This account concerns the small ribosomal subunit protein bS6 from an unclassified member of candidate division Zixibacteria, and a 65-residue minibinder designed against it.

Target sequence, possibly a single domain of the protein: MRKYESTYILDPSLEANTIEERITKFNSTIISNGGNIIKLDRWGVRNLAYPIAGKSQGFYVLTLFEGKKETLVELERAYRLDEQVLRHLTIVLEKKQLKVLEKARESAPQA

Starting binder sequence: MSDEEIVKAFFEDFSEIFEKYKKLAKKEGYTYEELKFSFSLKGASEKVQKLLEKEIKELEKELNQ

Modelled complex:
């Protein structure tokens, strides 16, 4: 299992119920592909420094979840296929061997 | 907007997220996970997308040292 923080940006002109349908769709994609949602945060409408198709604002949704590699593959496919998703950024957190902590234990202070 | 300005704007539009993980990567003694970024920017030219990929790879290298 890996941890992901995925932020996607929706067209800000969407009605509130359409935004919620998108959130439900992407959450269902995560769950159906072996994932578990830890936290969801609706940041709402924010200004964009780079406008797309004449839109200078976007609706930001942040999802913290854990899942398999295929969980993210299917989520990103869903983002790519949805014309209302303008951008996304996903942070993938992988476990790493902690050599620094191992060295600290081996270097115990001398009596 | 020039290609470079578009790349800069991408980092600005996600700046709070990038700053969060830059701070996390600097903490000593923390159980540290390797950071990777996956992204999309619809409507950007191939040149802009490649430039962005390059910048993101450089950031990953710096944060995972």
């Amino acid at each position: 299992m890996r941890k992901y923080e995925s932020t996607y940006i929706l067209d800000p002109s969407l009605e509130a119920n359409t935004i919620e349908e998108r959130i439900t769709k992407f959450n269902s994609t995560i769950i159906s592909n072996g994932g578990n949602i830890i936290k969801l945060d609706r940041w709402g409408v924010r200004n964009l420094a780079y406008p797309i198709a004449g839109k200078s604002q976007g609706f930001y949704v942040l999802t913290l979840f854990e899942g398999k590699k295929e969980t993210l593959v299917e989520l990103e496919r869903a983002y790519r296929l949805d014309e209302q998703v303008l951008r996304h950024l996903t942070i993938v957190l992988e476990k790493k061997q902690l050599k620094v902590l191992e060295k600290a234990r081996e270097s115990a202070p001398q009596a | 907007m020039s290609d470079e300005e578009i790349v800069k704007a991408f980092f600005e539009d996600f700046s709070e997220i990038f700053e969060k993980y830059k701070k996390l990567a600097k903490k000593e003694g923390y159980t540290y996970e390797e950071l990777k970024f996956s992204f999309s920017l619809k409507g950007a030219s191939e040149k802009v997308q490649k430039l962005l990929e390059k910048e993101i790879k450089e950031l990953e290298k710096e944060l995972n040292q």

The structures were modelled and every gain or loss in binding was predicted by computation; none of it was tested at the bench.

## Step 1: Thr31→Ile

The first mutation was Thr31→Ile, in a binder loop. The variant's affinity for the target was estimated to be close to that of the parent sequence, here the starting design, which was therefore retained. Thr31 had made no lasting contact with the target, whereas Ile31 packed against the target's Leu98. That pairing of two hydrophobic side chains is reasonable, but Glu33 of the binder lost its packing against the target's Glu94, which may have offset it.

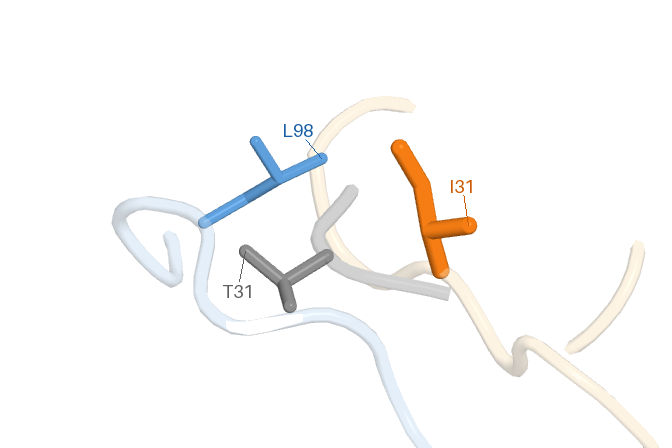
Thr31→Ile beside the target's Leu98, with the old side chain in gray, the new one in orange and target residues in blue, the old binder being laid onto the new pose. Here and below, any dashes link polar atoms that lie close in one sampled model; the text goes by what most predictions agree on, which may be fewer bonds.

## Step 2: Glu16→Pro + Tyr21→Arg

Two mutations on the binder's first helix were combined, Glu16→Pro + Tyr21→Arg. For this variant, target affinity was predicted to be lower than the parent sequence's, and neither was kept. Glu16 had packed on the target's Trp43 and formed a salt bridge with its Arg46; Pro16 kept only the packing. Tyr21 had hydrogen-bonded to the target's Glu5 and packed on Glu5, Ile91 and Leu93. Arg21 formed a salt bridge with Glu5 but retained only Ile91 as a packing partner. The binder also shifted in its pose, so the loss cannot be assigned to either mutation.

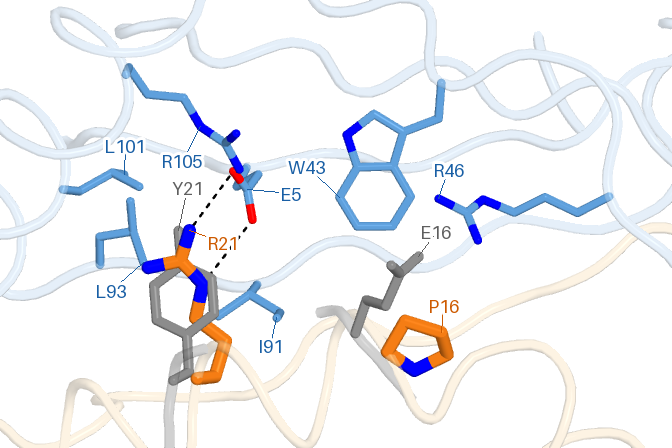
Glu16→Pro and Tyr21→Arg, with the target's Glu5, Trp43, Arg46, Ile91 and Leu93 among the residues drawn.

## Step 3: Asp13→Ala + Tyr30→Phe

The next pair was Asp13→Ala, on the first helix, + Tyr30→Phe, in a loop. With both, the binder was predicted to bind the target more tightly, and the two mutations were carried forward. On contacts alone this was surprising. Asp13 had formed a salt bridge with the target's Arg87, hydrogen-bonded to the backbone of Ala49 and Tyr50, and packed on Leu48 and Ala49. Ala13 kept only the hydrogen bond from its own backbone to the target's Tyr60. Phe30 made no more than a slight contact with Gln97. Elsewhere, the binder's Phe10 gained packing on the target's Leu89, but the contacts do not really explain the improvement, nor do they separate the two mutations.

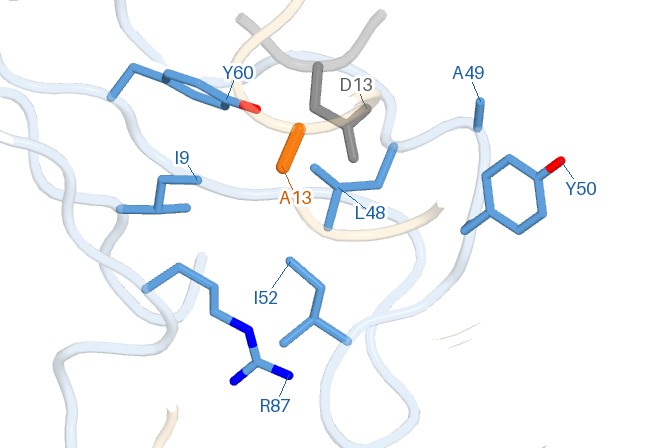
Asp13→Ala, with the target's Leu48, Ala49, Tyr50, Tyr60 and Arg87 among the residues drawn.

## Step 4: Phe10→Leu + Tyr21→Arg

Phe10→Leu was then combined with Tyr21→Arg, both on the first helix. With these in place, the binder was predicted to underperform the parent sequence by a wide margin, and both were dropped. In the parent, Phe10 packed on the target's Leu89, while Tyr21 hydrogen-bonded to Glu5 and packed on Glu5 and Ile91. The variant's pose could not be modelled reliably, so its new contacts are unknown. Leu10 was still hydrophobic but lacked the aromatic ring, and Arg21 brought a positive charge near Ile91; either may have contributed.

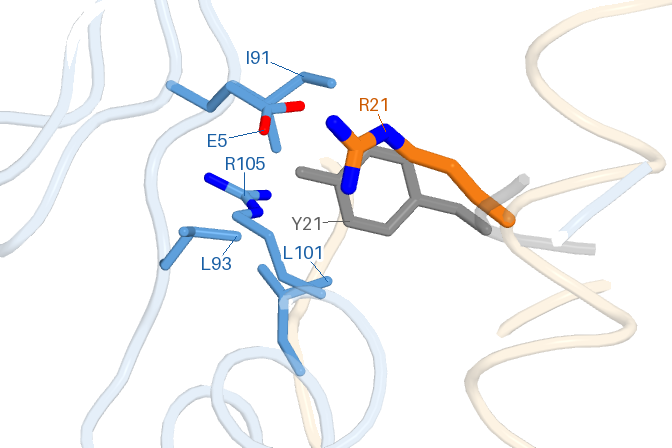
Tyr21→Arg, the variant laid onto the earlier design's pose, with the target's Glu5, Ile91 and Leu93 among the residues drawn.

## Step 5: Tyr32→Gly

Tyr32→Gly removed a whole side chain from a binder loop. The variant's affinity for the target was estimated to be higher than that of the parent sequence, and Gly32 was carried forward. Tyr32 had packed on the target's Gln97. Gly32 instead formed a backbone-to-backbone hydrogen bond with Lys96, and Phe30 of the binder gained packing on the target's Leu93, although Lys36 lost its packing on Val92. The likely benefit was that, without a bulky side chain, the loop could lie closer to the target's backbone.

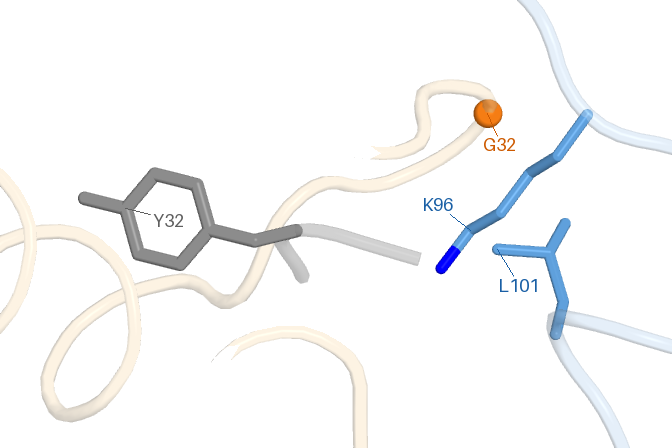
Tyr32→Gly beside the target's Lys96 and Leu101, the old binder being laid onto the new pose.

## Step 6: Gly32→Glu + Ser40→Tyr

Gly32→Glu + Ser40→Tyr altered two binder loops at once. Predicted target affinity was much lower than the parent sequence's, so Gly32 and Ser40 stayed. Glu32 lost the backbone hydrogen bond to the target's Lys96 and made no steady contact in its place. Ser40 had hydrogen-bonded to the target's His88; Tyr40 packed on Arg80 and His88 and paired with His88 through the backbone. Lys42 of the binder, however, lost its contacts with the target's Tyr79 and Arg80. Since Tyr40 itself was well accommodated, Glu32 is the likelier culprit, though the pair was not separated here.

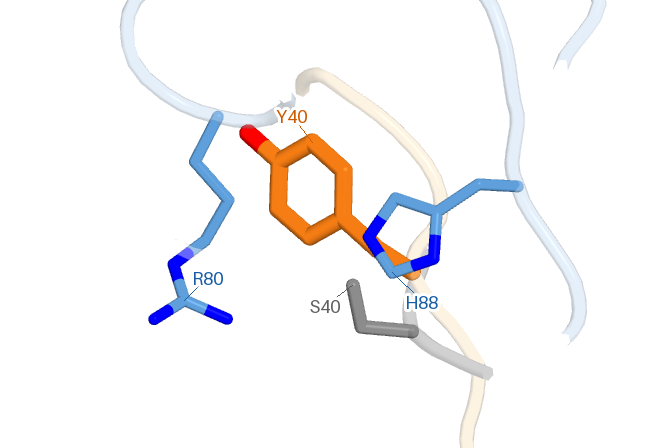
Ser40→Tyr beside the target's Arg80 and His88.

## Step 7: Glu16→Tyr + Phe37→Ser

Glu16→Tyr, on the first helix, was joined with Phe37→Ser, on the binder's strand. With both, the binder was predicted to bind the target far less tightly, and neither was kept. Glu16 had its salt bridge with the target's Arg46 and packing on Trp43, while Phe37 packed on Leu89 and Ile91. No trustworthy pose emerged for the variant. Small, polar Ser37 would be expected to fill that hydrophobic site poorly, and Tyr16 could not replace the lost charge, but their shares remain unknown.

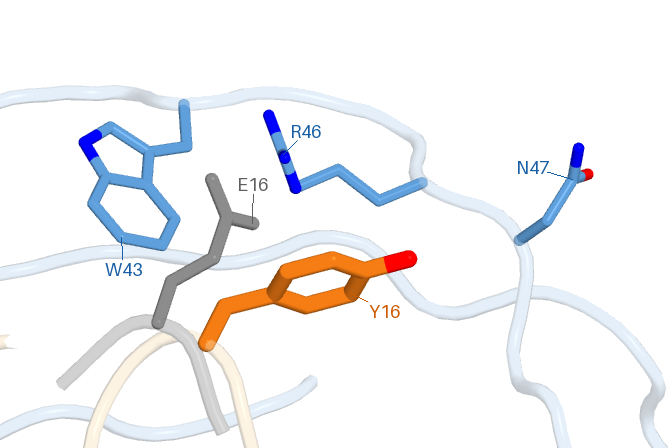
Glu16→Tyr, the variant laid onto the earlier design's pose, with the target's Trp43, Arg46 and Asn47.

## Step 8: Thr31→Ser + Ser40→Tyr

Thr31→Ser + Ser40→Tyr again changed two loop positions. With these in place, the binder was predicted to outbind the parent sequence, and both mutations were carried forward. Neither Thr31 nor Ser31 made a steady contact with the target. Ser40 gave up its hydrogen bond to the target's His88, while Tyr40 packed on Arg80, and the backbone of the binder's Lys42 gained a hydrogen bond to Arg87. The broad aromatic face of Tyr40 against the long Arg80 side chain is a plausible source of the gain, though Ser31 was not tested alone.

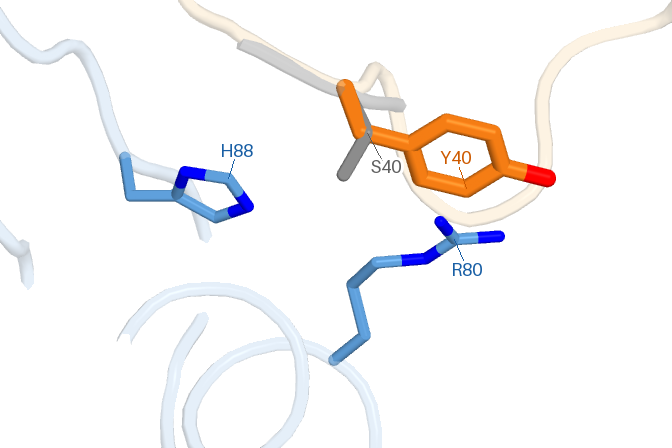
Ser40→Tyr beside the target's Arg80 and His88, in the pose with Thr31→Ser.

## Step 9: Glu16→Tyr

Glu16→Tyr was now tried alone. The variant's affinity for the target was estimated to be lower than that of the parent sequence, so Glu16 was retained. Tyr16 still packed on the target's Trp43 but lost the salt bridge with Arg46. Nearby, the binder's Ile17 lost packing on Trp43 and Tyr21 lost packing on Glu5. The simplest inference is that a neutral ring could not make up for the negative charge facing Arg46.

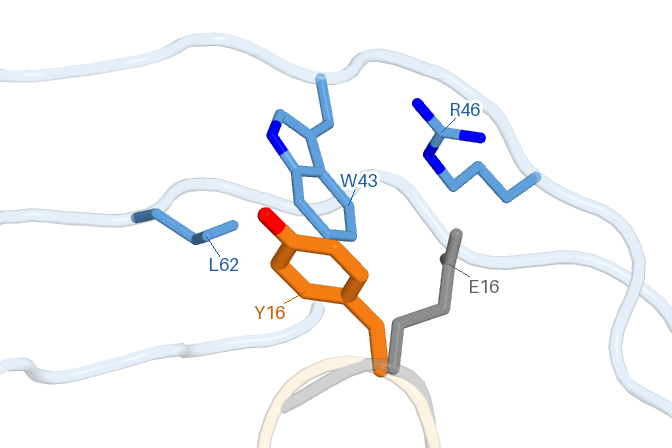
Glu16→Tyr beside the target's Trp43, Arg46 and Leu62.

## Step 10: Phe14→Leu + Glu33→Ser

Phe14→Leu, on the first helix, came with Glu33→Ser, on the strand. Predicted target affinity was much lower than the parent sequence's, and both were rejected. Phe14 had packed on the target's Thr7, Ile9, Arg87, His88 and Leu89; Leu14 kept only Leu89. Glu33 had packed on Glu94 and Lys95, where Ser33 made only marginal contact. The smaller, non-aromatic Leu14 probably left much of its site unfilled, but Ser33 may also have contributed.

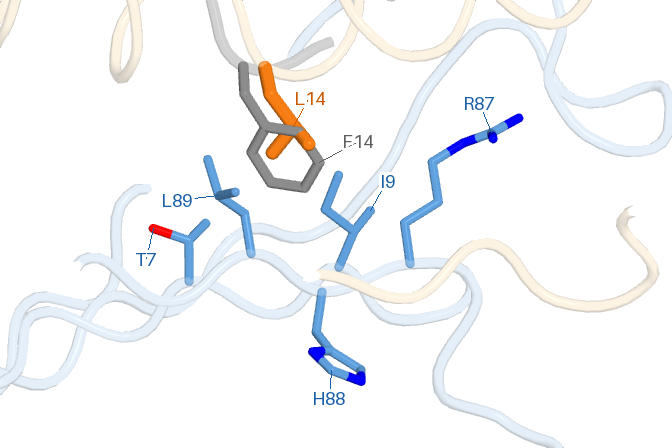
Phe14→Leu beside the target's Thr7, Ile9, Arg87, His88 and Leu89.

## Step 11: Phe14→Ile + Phe39→Ile

Phe14→Ile was paired with Phe39→Ile, in a loop. With both, the binder was predicted to bind the target far less tightly, and the parent sequence stood. Phe14 occupied the broad site just described, whereas Phe39 only grazed the target's Glu76, His88 and Leu89. The variant could not be placed reliably against the target. Because Phe39 had so little contact to lose, the missing ring at position 14 is the more likely cause, though this remains unproven.

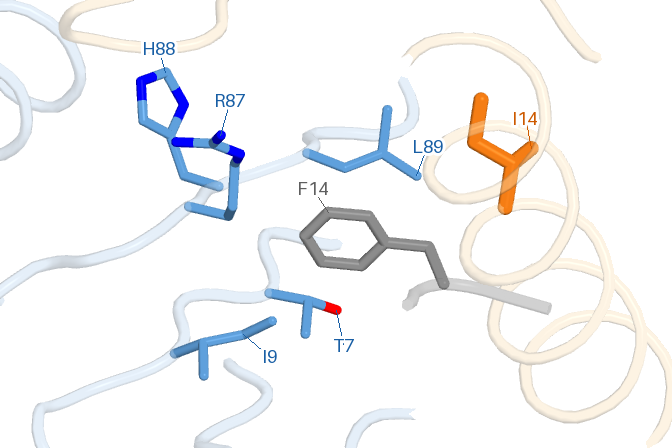
Phe14→Ile, the variant laid onto the earlier design's pose, with the target's Thr7, Ile9, Arg87, His88 and Leu89.

## Step 12: Ile17→Val + Phe39→Glu

Ile17→Val, on the first helix, was combined with Phe39→Glu. With these in place, the binder was predicted to underperform the parent sequence by a large margin, and neither was kept. Ile17 had packed on the target's Thr7, Trp43 and Ile91, while Phe39 touched its surroundings only lightly. Again no dependable pose was obtained. Val17 was a modest trim, whereas Glu39 put a negative charge near hydrophobic Leu89 and acidic Glu76, so Glu39 is the stronger suspect.

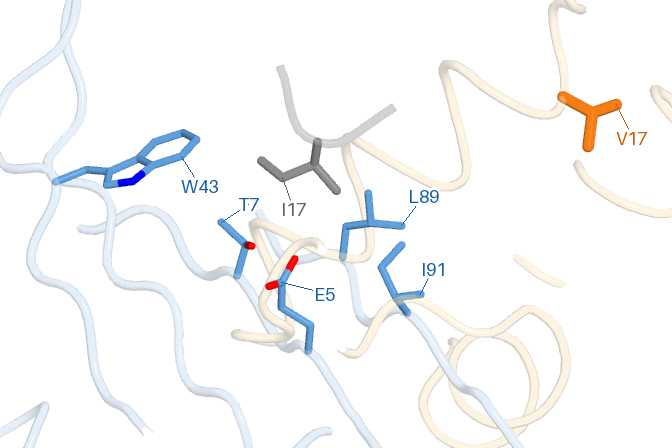
Ile17→Val, the variant laid onto the earlier design's pose, with the target's Thr7, Trp43 and Ile91 among the residues drawn.

## Step 13: Phe10→Gln + Lys20→Tyr

Phe10→Gln + Lys20→Tyr changed two first-helix positions. The variant's affinity for the target was estimated to be far lower than that of the parent sequence, and both were discarded. Phe10 had packed on the target's Leu89, and Lys20 had formed a salt bridge with Glu5. The new pose was too uncertain to read. Polar Gln10 suited Leu89 poorly, and Tyr20 had no positive charge to offer Glu5; either loss could have mattered.

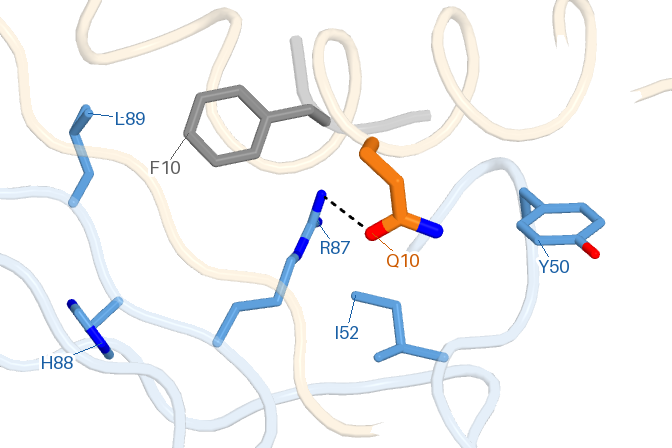
Phe10→Gln, with the target's Tyr50, Arg87, His88 and Leu89 among the residues drawn.

## Step 14: Met1→Phe

Met1→Phe altered the binder's first residue, in a loop. Predicted target affinity was much lower than the parent sequence's, and Met1 was kept. Locally, the mutation looked favorable: Met1 had packed on the target's Tyr50, and Phe1 packed on both Tyr50 and Pro51. Farther away, the binder's Phe10 lost packing on the target's Leu89, Glu33 lost Glu94, and Lys42 lost its hydrogen bond to the backbone of Tyr79. These losses accompanied the drop, but do not fully account for its size.

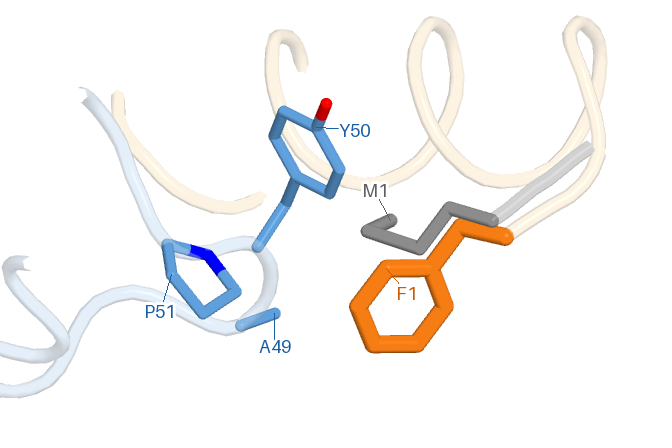
Met1→Phe beside the target's Ala49, Tyr50 and Pro51, the old binder being laid onto the new pose.

## Step 15: Glu16→His + Tyr21→His

Glu16→His + Tyr21→His placed two histidines on the first helix. With both, the binder was predicted to bind the target far less tightly, and neither was carried forward. His16 packed on the target's Trp43 but lost the salt bridge with Arg46. His21 kept the hydrogen bond to Glu5 and packed on Ile91 and Leu101. Gly32 lost its backbone bond to Lys96. Losing the negative charge opposite Arg46 probably hurt, as with Tyr16, but the two histidines were not tested apart.

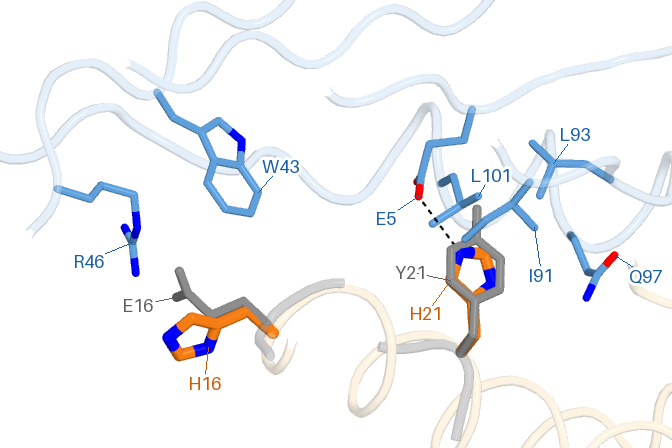
Glu16→His and Tyr21→His, the old binder laid onto the new pose, with the target's Glu5, Trp43, Arg46, Ile91 and Leu101 among the residues drawn.

## Step 16: Glu16→Ile + Glu34→Tyr

Glu16→Ile was joined with Glu34→Tyr, on the strand. With these in place, the binder was predicted to underperform the parent sequence, and both glutamates stayed. Ile16 made only faint contact with the target's Trp43 and Arg46, and the salt bridge was gone. Tyr34 kept the backbone pairing with Glu94 and the packing on Lys96, while removing a negative charge from beside Glu94. The lost charge pairing at position 16 is therefore the likelier cause, although Tyr34 cannot be cleared.

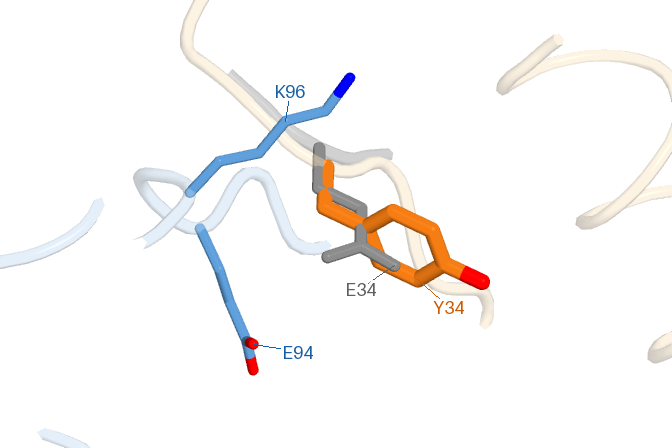
Glu34→Tyr beside the target's Glu94 and Lys96.

## Step 17: Leu35→Glu

Leu35→Glu put a charge in the middle of the binder's strand. The variant's affinity for the target was estimated to be far lower than that of the parent sequence, and Leu35 was retained. Leu35 had packed on the target's Ile91 and Leu93. No reliable pose was found for the variant, but a negative charge would be expected to sit badly against those hydrophobic side chains.

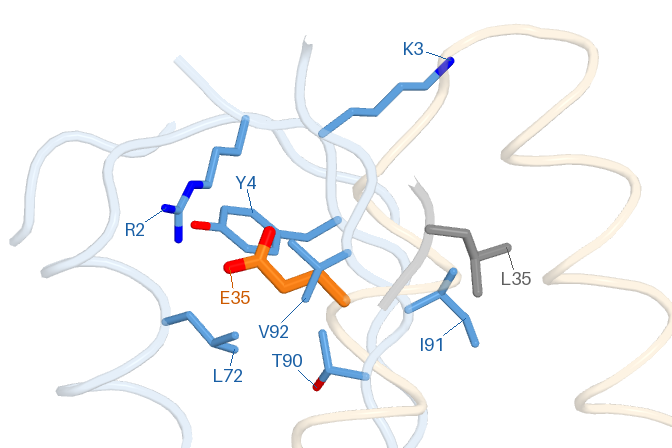
Leu35→Glu, the variant laid onto the earlier design's pose, with the target's Leu72, Thr90, Ile91 and Val92 among the residues drawn.

## The final sequence

The best design was the one reached at step 8, carrying Asp13→Ala, Tyr30→Phe, Thr31→Ser, Tyr32→Gly and Ser40→Tyr. Its predicted binding was far stronger than that of the starting design.

Final binder sequence: MSDEEIVKAFFEAFSEIFEKYKKLAKKEGFSGEELKFSFYLKGASEKVQKLLEKEIKELEKELNQ

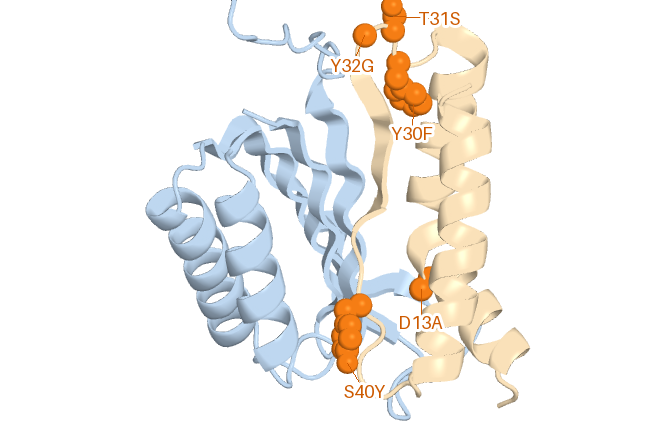
The whole final complex, with the target in pale blue, the binder in pale orange and the side chains that differ from the starting design as orange spheres.

## What this target asks of a binder

The predictions favor a hydrophobic core built from the binder's first helix and strand. Phe10, Phe14 and Ile17 on the helix, and Leu35 and Phe37 on the strand, cover the target's Thr7, Ile9, Trp43, Leu89, Ile91 and Leu93. Leu35 should stay hydrophobic, since a lone change to Glu was predicted to be very costly. Large aromatic side chains seem preferable at positions 10, 14 and 37, though every replacement there was tested alongside another mutation.

Around this core, charge matters. Position 16 calls for a negative side chain to pair with the target's Arg46: Tyr alone was predicted to weaken binding, and Pro, His and Ile also fared worse in combinations. Lys20 suits the target's Glu5, and Tyr21 is best left alone, with the same reservation about combined mutations.

In the loops, Gly32 is favored over Tyr, and Glu there is best avoided. Tyr40 appears useful beside Arg80, but its gain came together with Ser31. Ala13 is acceptable despite the contacts it gives up, for reasons the model leaves open. Finally, Met1 should be kept: Phe1 gained a local contact yet was predicted to bind far less well, a reminder that one added contact does not guarantee a better interface.